User: A lone histidine sits at the edge of this site, at the end of a helix rich in leucine and isoleucine. The target is a response regulator receiver protein from Bacteroidales, possibly just one domain of it, and the binder is a 93-residue minibinder.

Target: MGDVIDDRPLILVAEDNASNYLLIEILLKHTYRLIHAQNGREAVAFFQSHHPQLILMDIKMPEMNGYEATSEIRKSSADIPIIAVTAYAFTEDEKRILENGFNGYLSKPIKAQTLLQKIKEFLN

Starting binder: DSEEELEELLEEADELVKKLRKLINNSSEDPRDVAIQLIEQYEELKKVLKKLIEKGEVDEEDFELMIRLLRYFKDYLRYYLYILRKEIEERNQ

Computed backbone of the complex, before any changes:
Amino acid sequence: MGDVIDDRPLILVAEDNASNYLLIEILLKHTYRLIHAQNGREAVAFFQSHHPQLILMDIKMPEMNGYEATSEIRKSSADIPIIAVTAYAFTEDEKRILENGFNGYLSKPIKAQTLLQKIKEFLN
Amino acid sequence: DSEEELEELLEEADELVKKLRKLINNSSEDPRDVAIQLIEQYEELKKVLKKLIEKGEVDEEDFELMIRLLRYFKDYLRYYLYILRKEIEERNQ
Repeated sequence: MGDVIDDRPLILVAEDNASNYLLIEILLKHTYRLIHAQNGREAVAFFQSHHPQLILMDIKMPEMNGYEATSEIRKSSADIPIIAVTAYAFTEDEKRILENGFNGYLSKPIKAQTLLQKIKEFLN
Repeated sequence: DSEEELEELLEEADELVKKLRKLINNSSEDPRDVAIQLIEQYEELKKVLKKLIEKGEVDEEDFELMIRLLRYFKDYLRYYLYILRKEIEERNQ
């Protein structure tokens, strides 16, 4: 019960595409603990049950999209960092994202340096 | 072994990318744009994998993840190669 304590930050990754998740896992698994949600409904449920310190939230997901999931999470947490993951960001999309409860955003294709830097921004 | 399997998958994916690039200039906008994005993500993945292997930060579980991911990319590259070939073939009839 107290043999090994993994105190790395827990990141919830809400991503329905298996190859995108595997890329994120390869990049982050040695630095952070990860929990994978395959849709927005799972993202809300895992946020409530696992208390992650940061959320990577894909905007397009089945069942419940990233905007809907973020809205639900914001009902109970105003301050957890939520980073949107989007296919391409236009300037217009950035404003919408930041106005809808997200703290930052990443565009696809995901680049390793950009992902790591953005996470460090919010987990310091 | 897992490192040898990874190298073989990378060689196969690189060959598929070469074939796909030859077809992109003659393809319609929608499948072309998806193919370009797929190639860009594959090239980023390849850079990441090489860096991790060079640093020696890769254990057997990491190789398994890399192999699974490369199999997904290889399947997508092969699928889009087929789509673009069929489009060009139909256009030339």

How do they meet?

Model: Every structure and outcome here is computed, and none is measured. The binder's third helix lies along the target helix running from Ala18 to that histidine, His30. Binder Leu65, Met66, Arg68, Leu69 and Tyr72 cover a mostly nonpolar stretch that includes target Leu22, Leu23 and Ile26, while binder Glu61 and Asp62 form salt bridges with target Lys29. From the second helix, Gln41, Glu44 and Val48 reach target Pro109, Lys111 and Leu27, respectively. Each variant is made from the best design so far, the incumbent, and compared with it.

User: Is predicted binding enhanced by the Q41M variant?

Model: No, it is diminished. Binder Gln41 rests against target Pro109, in a loop beside the helix. Methionine has a similar reach but lacks the amide's hydrogen-bonding groups. With it, the prediction settles on no reliable arrangement of the two chains, so there are no new contacts to explain the loss.

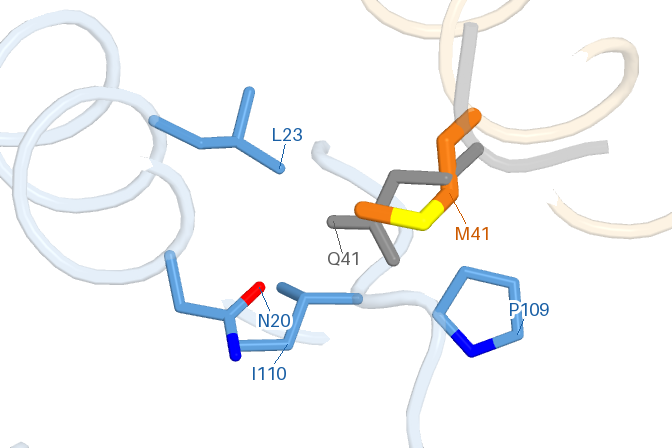
Q41M near target Asn20, Leu23, Pro109 and Ile110, with the old side chain gray, the new one orange and target residues blue. The close-ups each come from a single predicted structure, whose polar contacts are dashed; the discussion ignores those that don't recur across predictions.

User: Does E12Q/Q41M/L52M retain, exceed or fall short of the incumbent's predicted binding?

Model: It falls short. Binder Glu12, on the first helix, has no consistent contact with the target, and Leu52, on the second, only grazes target Ile26. The complex is again uncertain. Q41M does that by itself in this background, so little can be inferred about the other mutations.

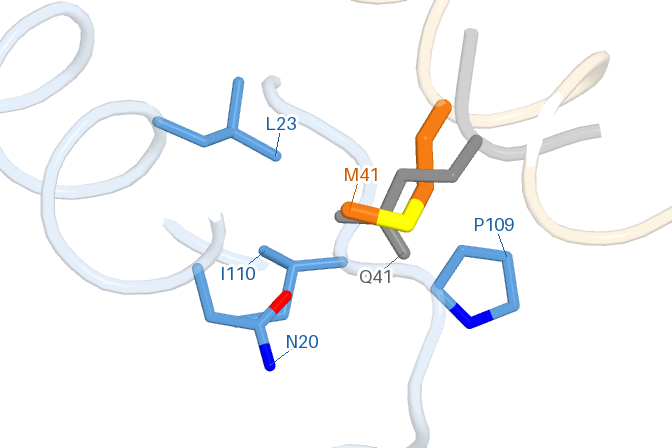
Q41M with target Asn20, Leu23, Pro109 and Ile110.

User: What is the expected affinity change for E57Q?

Model: None to speak of. Binder Glu57 lies in the loop between the second and third helices and just brushes target His30, as does the glutamine. Its charge seems to matter little, and the starting design remains the incumbent.

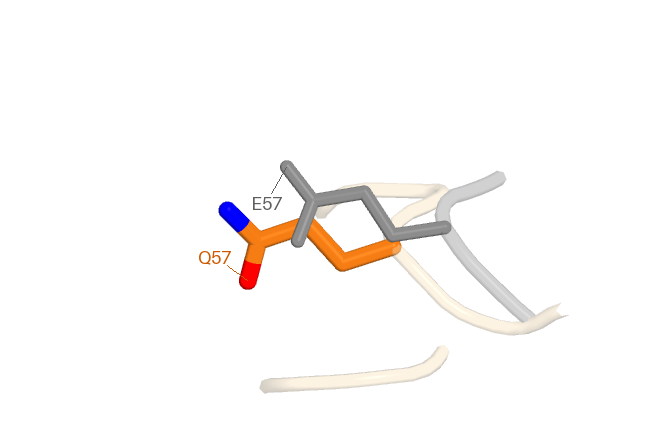
E57Q, with no target residue near enough to be drawn.

User: Does the F73R variant enhance predicted binding?

Model: Yes, greatly. Binder Phe73, on the third helix, makes no lasting contact, whereas arginine donates a hydrogen bond to target Ser19. This end of the target helix is polar, and a long side chain tipped with donors probably suits it better than an aromatic ring. Elsewhere, binder Glu61 now lies against target Lys29, and binder Gln41 eases away from Pro109. F73R is carried forward.

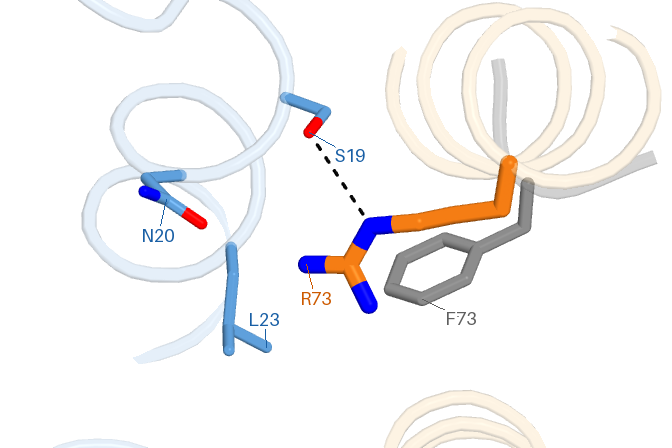
F73R beside target Ser19, Asn20 and Leu23.

User: How does the predicted binding of D59K/R68I/L69F compare with the incumbent's?

Model: It falls far short. Binder Asp59 sits in a loop, skimming target Lys29 and His30. On the third helix, Arg68 leans on target Leu22, and Leu69 fits among Ser19, Leu22, Leu23 and Ile26. No dependable complex emerges for the variant. A lysine might repel Lys29, and a phenylalanine might crowd the center of the interface, but neither effect is isolated.

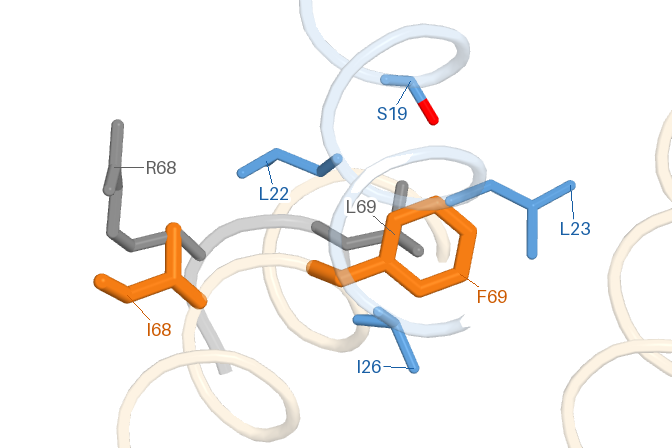
L69F and R68I with target Ser19, Leu22, Leu23 and Ile26.

User: What affinity change is expected for L65K?

Model: A decrease. Binder Leu65 lies across target Glu25, Ile26 and Lys29. Lysine still covers Glu25 and Ile26, reaches Leu22 and even forms a salt bridge with Glu25. However, it puts a positive charge close to Lys29, and binder Glu61 loses both its salt bridge and its packing with that residue. The new ion pair appears to cost more than it brings.

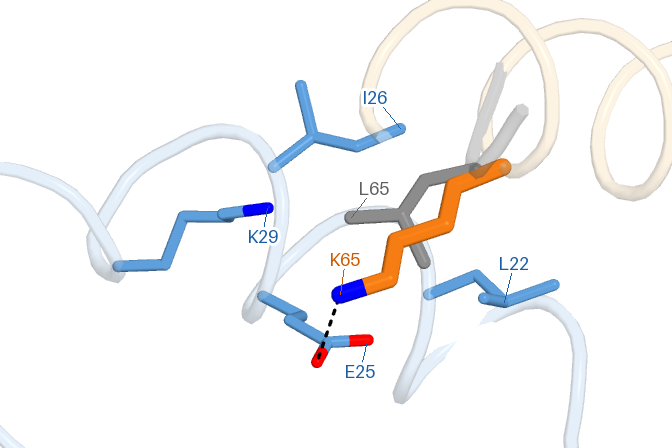
L65K among target Leu22, Glu25, Ile26 and Lys29.

User: Is binding predicted to be enhanced by V48I?

Model: Yes, enhanced. In the incumbent, binder Val48 makes only glancing contact with target Leu27. Isoleucine keeps the branched shape and adds a carbon, and it settles against target Leu23 and Ala112. It probably fills this nonpolar space more completely. V48I joins F73R in the incumbent.

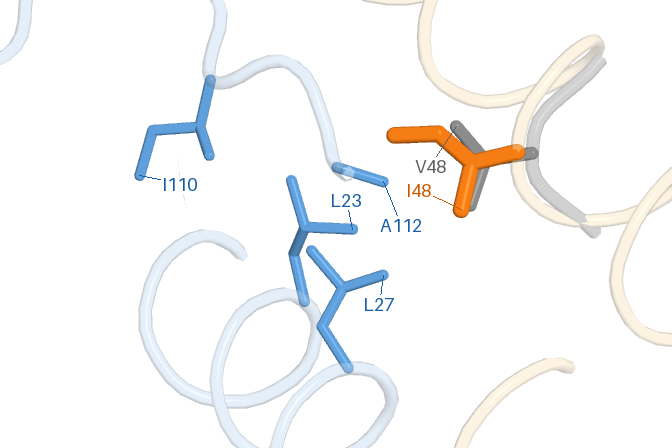
V48I with target Leu23, Leu27, Ile110 and Ala112.

User: Does E40R/L65F/Y72R match, exceed or fall short of the incumbent in predicted binding?

Model: It falls short by a wide margin. Binder Glu40, on the second helix, is at the fringe near target Pro109. Leu65 covers target Glu25, Ile26 and Lys29, and Tyr72 covers Ala18, Ser19 and Leu22. The variant cannot be placed on the target with confidence. Reshaping two well-seated side chains is a plausible cause, although the charge reversal at position 40 could contribute.

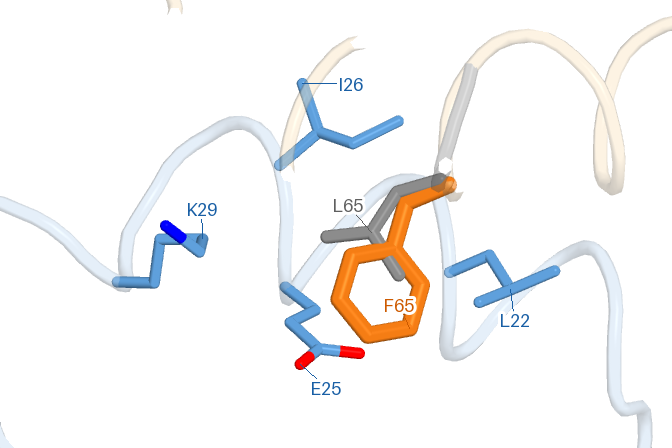
L65F, with the variant laid onto the earlier design's pose, beside target Leu22, Glu25, Ile26 and Lys29.

User: What is the expected affinity change for E40F/I48M/Y76L?

Model: A decrease. Binder Phe40 packs against target Pro109, which the glutamate scarcely reaches, and Met48 adds target Leu27 and Lys111 to the isoleucine's contacts with Leu23 and Ala112. Meanwhile, leucine cannot make the hydrogen bond from binder Tyr76, on the third helix, to target Asn17, and binder Glu44 comes off Lys111. Added nonpolar contact does not guarantee a gain, and the blame cannot be assigned to one mutation.

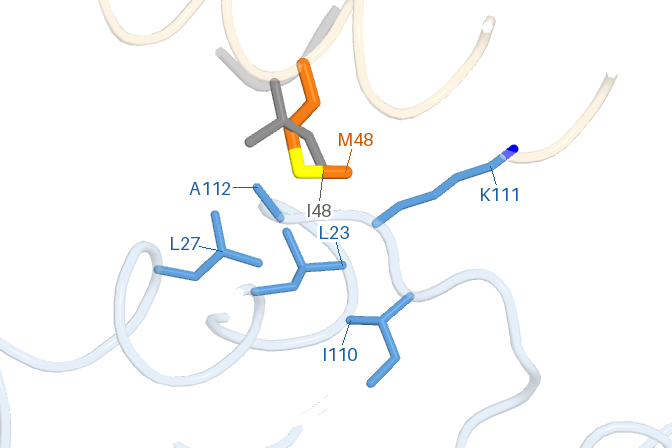
I48M with target Leu23, Leu27, Ile110, Lys111 and Ala112.

User: Does Q41N/E57L/M66R enhance predicted binding?

Model: No, it is sharply diminished. Binder Gln41 lies against target Pro109, Glu57 is on the rim by His30, and Met66 rests on Ile26. The variant yields no trustworthy complex. Arginine at 66 would bring a charge onto a nonpolar surface, which makes it a reasonable suspect, but the shorter Asn41 or nonpolar Leu57 may share responsibility.

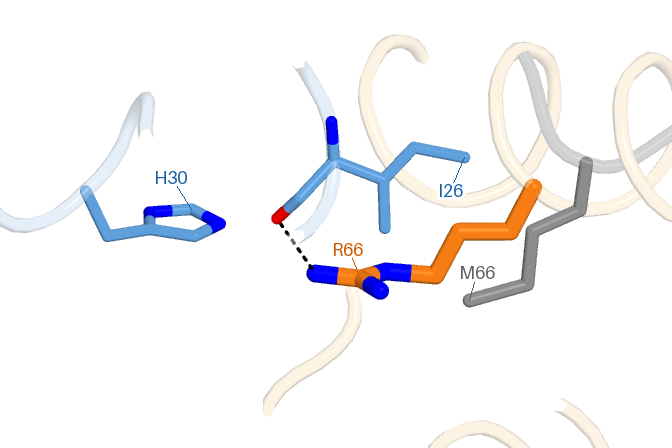
M66R near target Ile26 and His30.

User: On the present incumbent, does Q41M retain, exceed or fall short of the predicted binding?

Model: It retains it. Methionine makes only light contact with target Asn20 and Pro109, where glutamine packs against the proline. Binder Glu40 gains a hydrogen bond to target Tyr88, while binder Ile48 leaves Ala112. The mutation that hurts the starting design is tolerated here, perhaps because Arg73 and Ile48 steady the interface. It offers no advantage and is not kept.

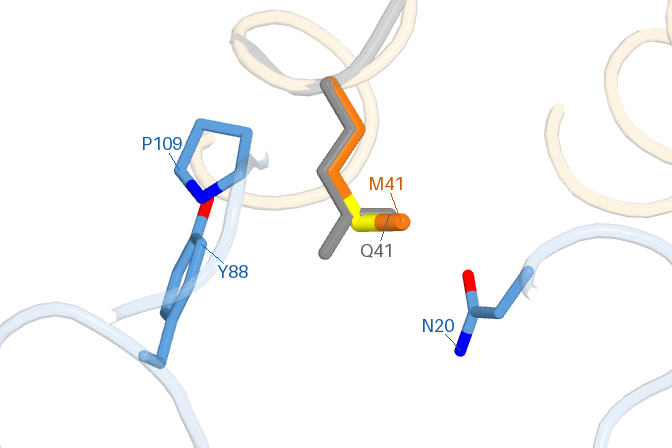
Q41M with target Asn20, Tyr88 and Pro109.

User: What change in affinity is expected from L69A?

Model: A large decrease. Binder Leu69 touches target Ser19, Leu22 and Leu23, and alanine keeps only Leu22. Binder Ile48 picks up target Leu27 and Arg73 draws against Ser19, but these gains do not compensate. In this background, the small side chain probably leaves a gap over Leu23.

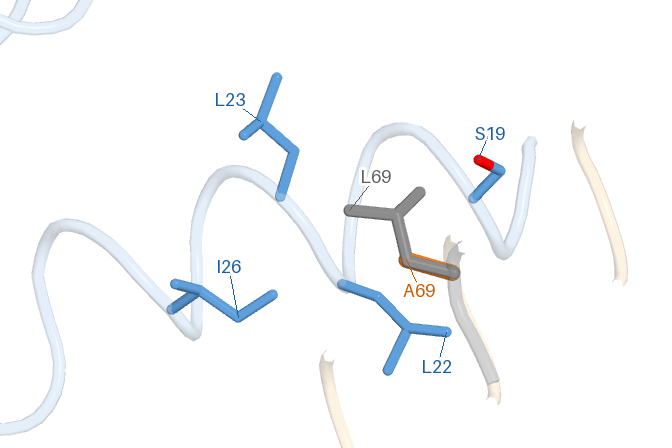
L69A facing target Ser19, Leu22, Leu23 and Ile26.

User: Is predicted binding enhanced by L52A?

Model: No, it is greatly diminished. Binder Leu52 only grazes target Ile26, and alanine loses that touch. So small a change in contact does not explain the drop. The leucine may help hold the binder's own helices in position.

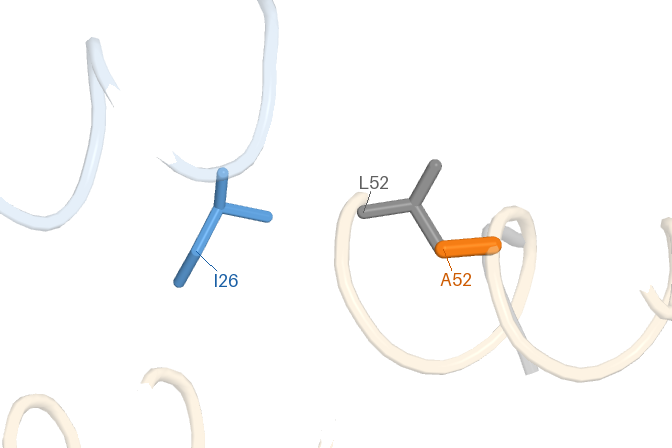
L52A and target Ile26.

User: Where does Y76D stand against the incumbent in predicted binding?

Model: About level. Binder Tyr76 hydrogen-bonds to target Asn17, while the much shorter aspartate has no regular partner on the target. That bond seems dispensable, which also suggests that its loss alone does not account for the E40F/I48M/Y76L result. The incumbent keeps its tyrosine.

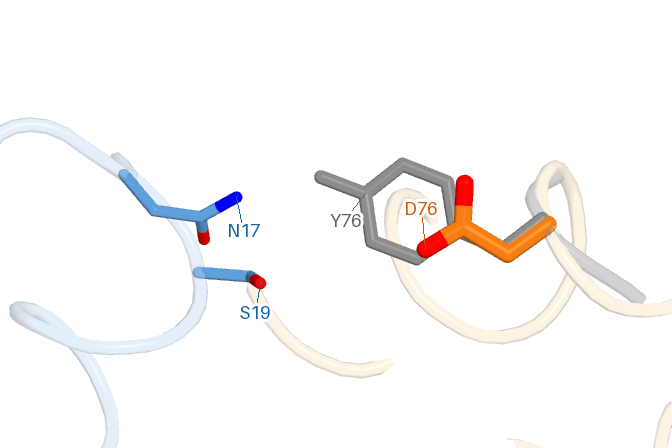
Y76D with target Asn17 and Ser19.

User: What is the expected affinity change for E57Q/L65K/Y76Q?

Model: A large decrease. Binder Gln57 still brushes target His30, and Gln76 gives up the bond to Asn17. Lys65 again pairs with target Glu25 while sitting close to Lys29, and binder Glu61 again loses its salt bridge. Binder Arg68 also leaves target Leu22 and Tyr72 leaves Ala18, although Ile48 gains Leu27. L65K is the likeliest cause, since it hurts on its own, but the combination may deepen the loss.

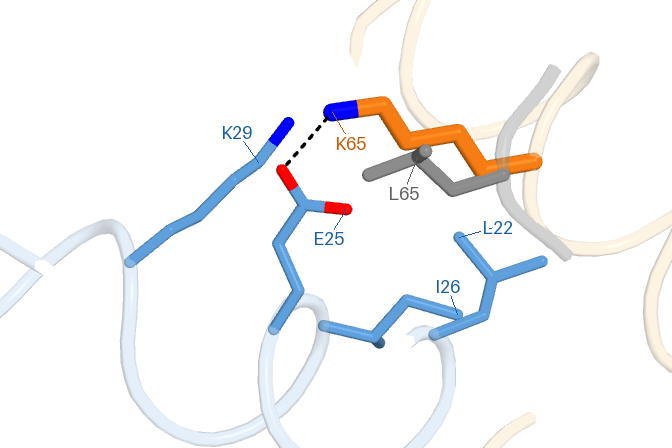
L65K beside target Leu22, Glu25, Ile26 and Lys29.

User: Does the L45M/L52M/L69A variant enhance predicted binding?

Model: Yes, it is enhanced. On the binder's second helix, Met45 packs against target Leu23, which Leu45 hardly reaches, and Met52 grazes Ile26 as the leucine does. Ala69 gives up Leu23 but keeps Leu22 and makes a backbone hydrogen bond to Ser19. Binder Glu40 now rests on target Pro109, and Gln41 lies against Ile110 and hydrogen-bonds to its backbone, while Tyr76 loses its bond to Asn17.

Since L69A alone is very damaging, the methionines apparently change what position 69 needs. Met45 may take over the covering of Leu23, though neither methionine is tested singly. All three mutations are kept.

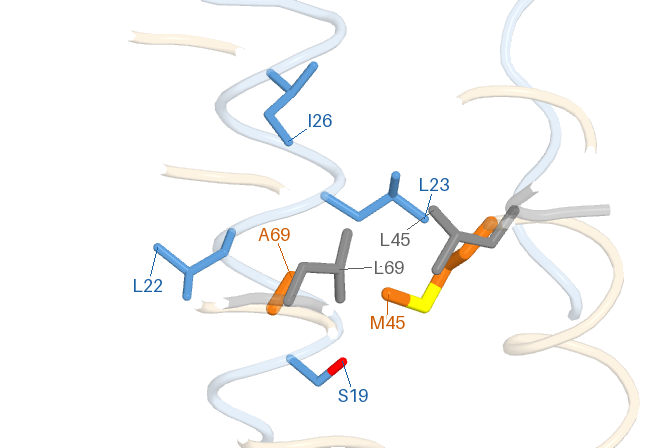
L69A and L45M with target Ser19, Leu22, Leu23 and Ile26.

User: Which design is best overall?

Model: That last variant, which carries L45M/V48I/L52M/L69A/F73R relative to the start. It is predicted to bind far better than the starting design, with a confidently modelled interface.

Final binder: DSEEELEELLEEADELVKKLRKLINNSSEDPRDVAIQLIEQYEEMKKILKKMIEKGEVDEEDFELMIRALRYRKDYLRYYLYILRKEIEERNQ

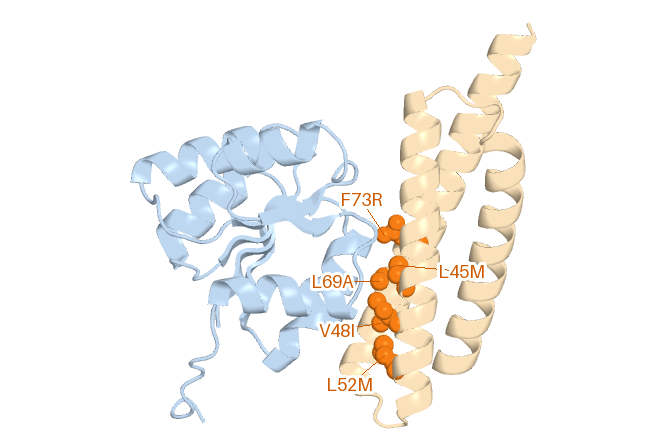
The whole final complex, with the target pale blue, the binder pale orange and side chains that differ from the start as orange spheres.

User: What does this target want from a binder?

Model: The predictions favor nonpolar cover along the middle of the target helix, with polar partners at both ends. In the middle, binder Met45 and Ile48 cover target Leu23, with Ile48 also on Leu27. Binder Leu65 and Met66 cover Ile26, while Arg68 and Tyr72 lie on Leu22. Position 69 favors leucine over alanine unless its surroundings change too, as with Met45 and Met52, and position 52 favors a sizable nonpolar side chain despite its slight contact.

At one end, the clearest single gain comes from a long hydrogen-bond donor, binder Arg73, which reaches target Ser19 and, in the final design, Asn20. At the other, acidic Glu61 and Asp62 pair with target Lys29, and Asp62 also bonds to His30. Alongside, binder Gln41 and Glu44 meet the loop from Pro109 to Lys111. Positions 57 and 76 appear more forgiving.

The predictions argue against placing a positive charge beside target Lys29, cutting position 52 back to alanine, or removing bulk over Leu23 without replacing it.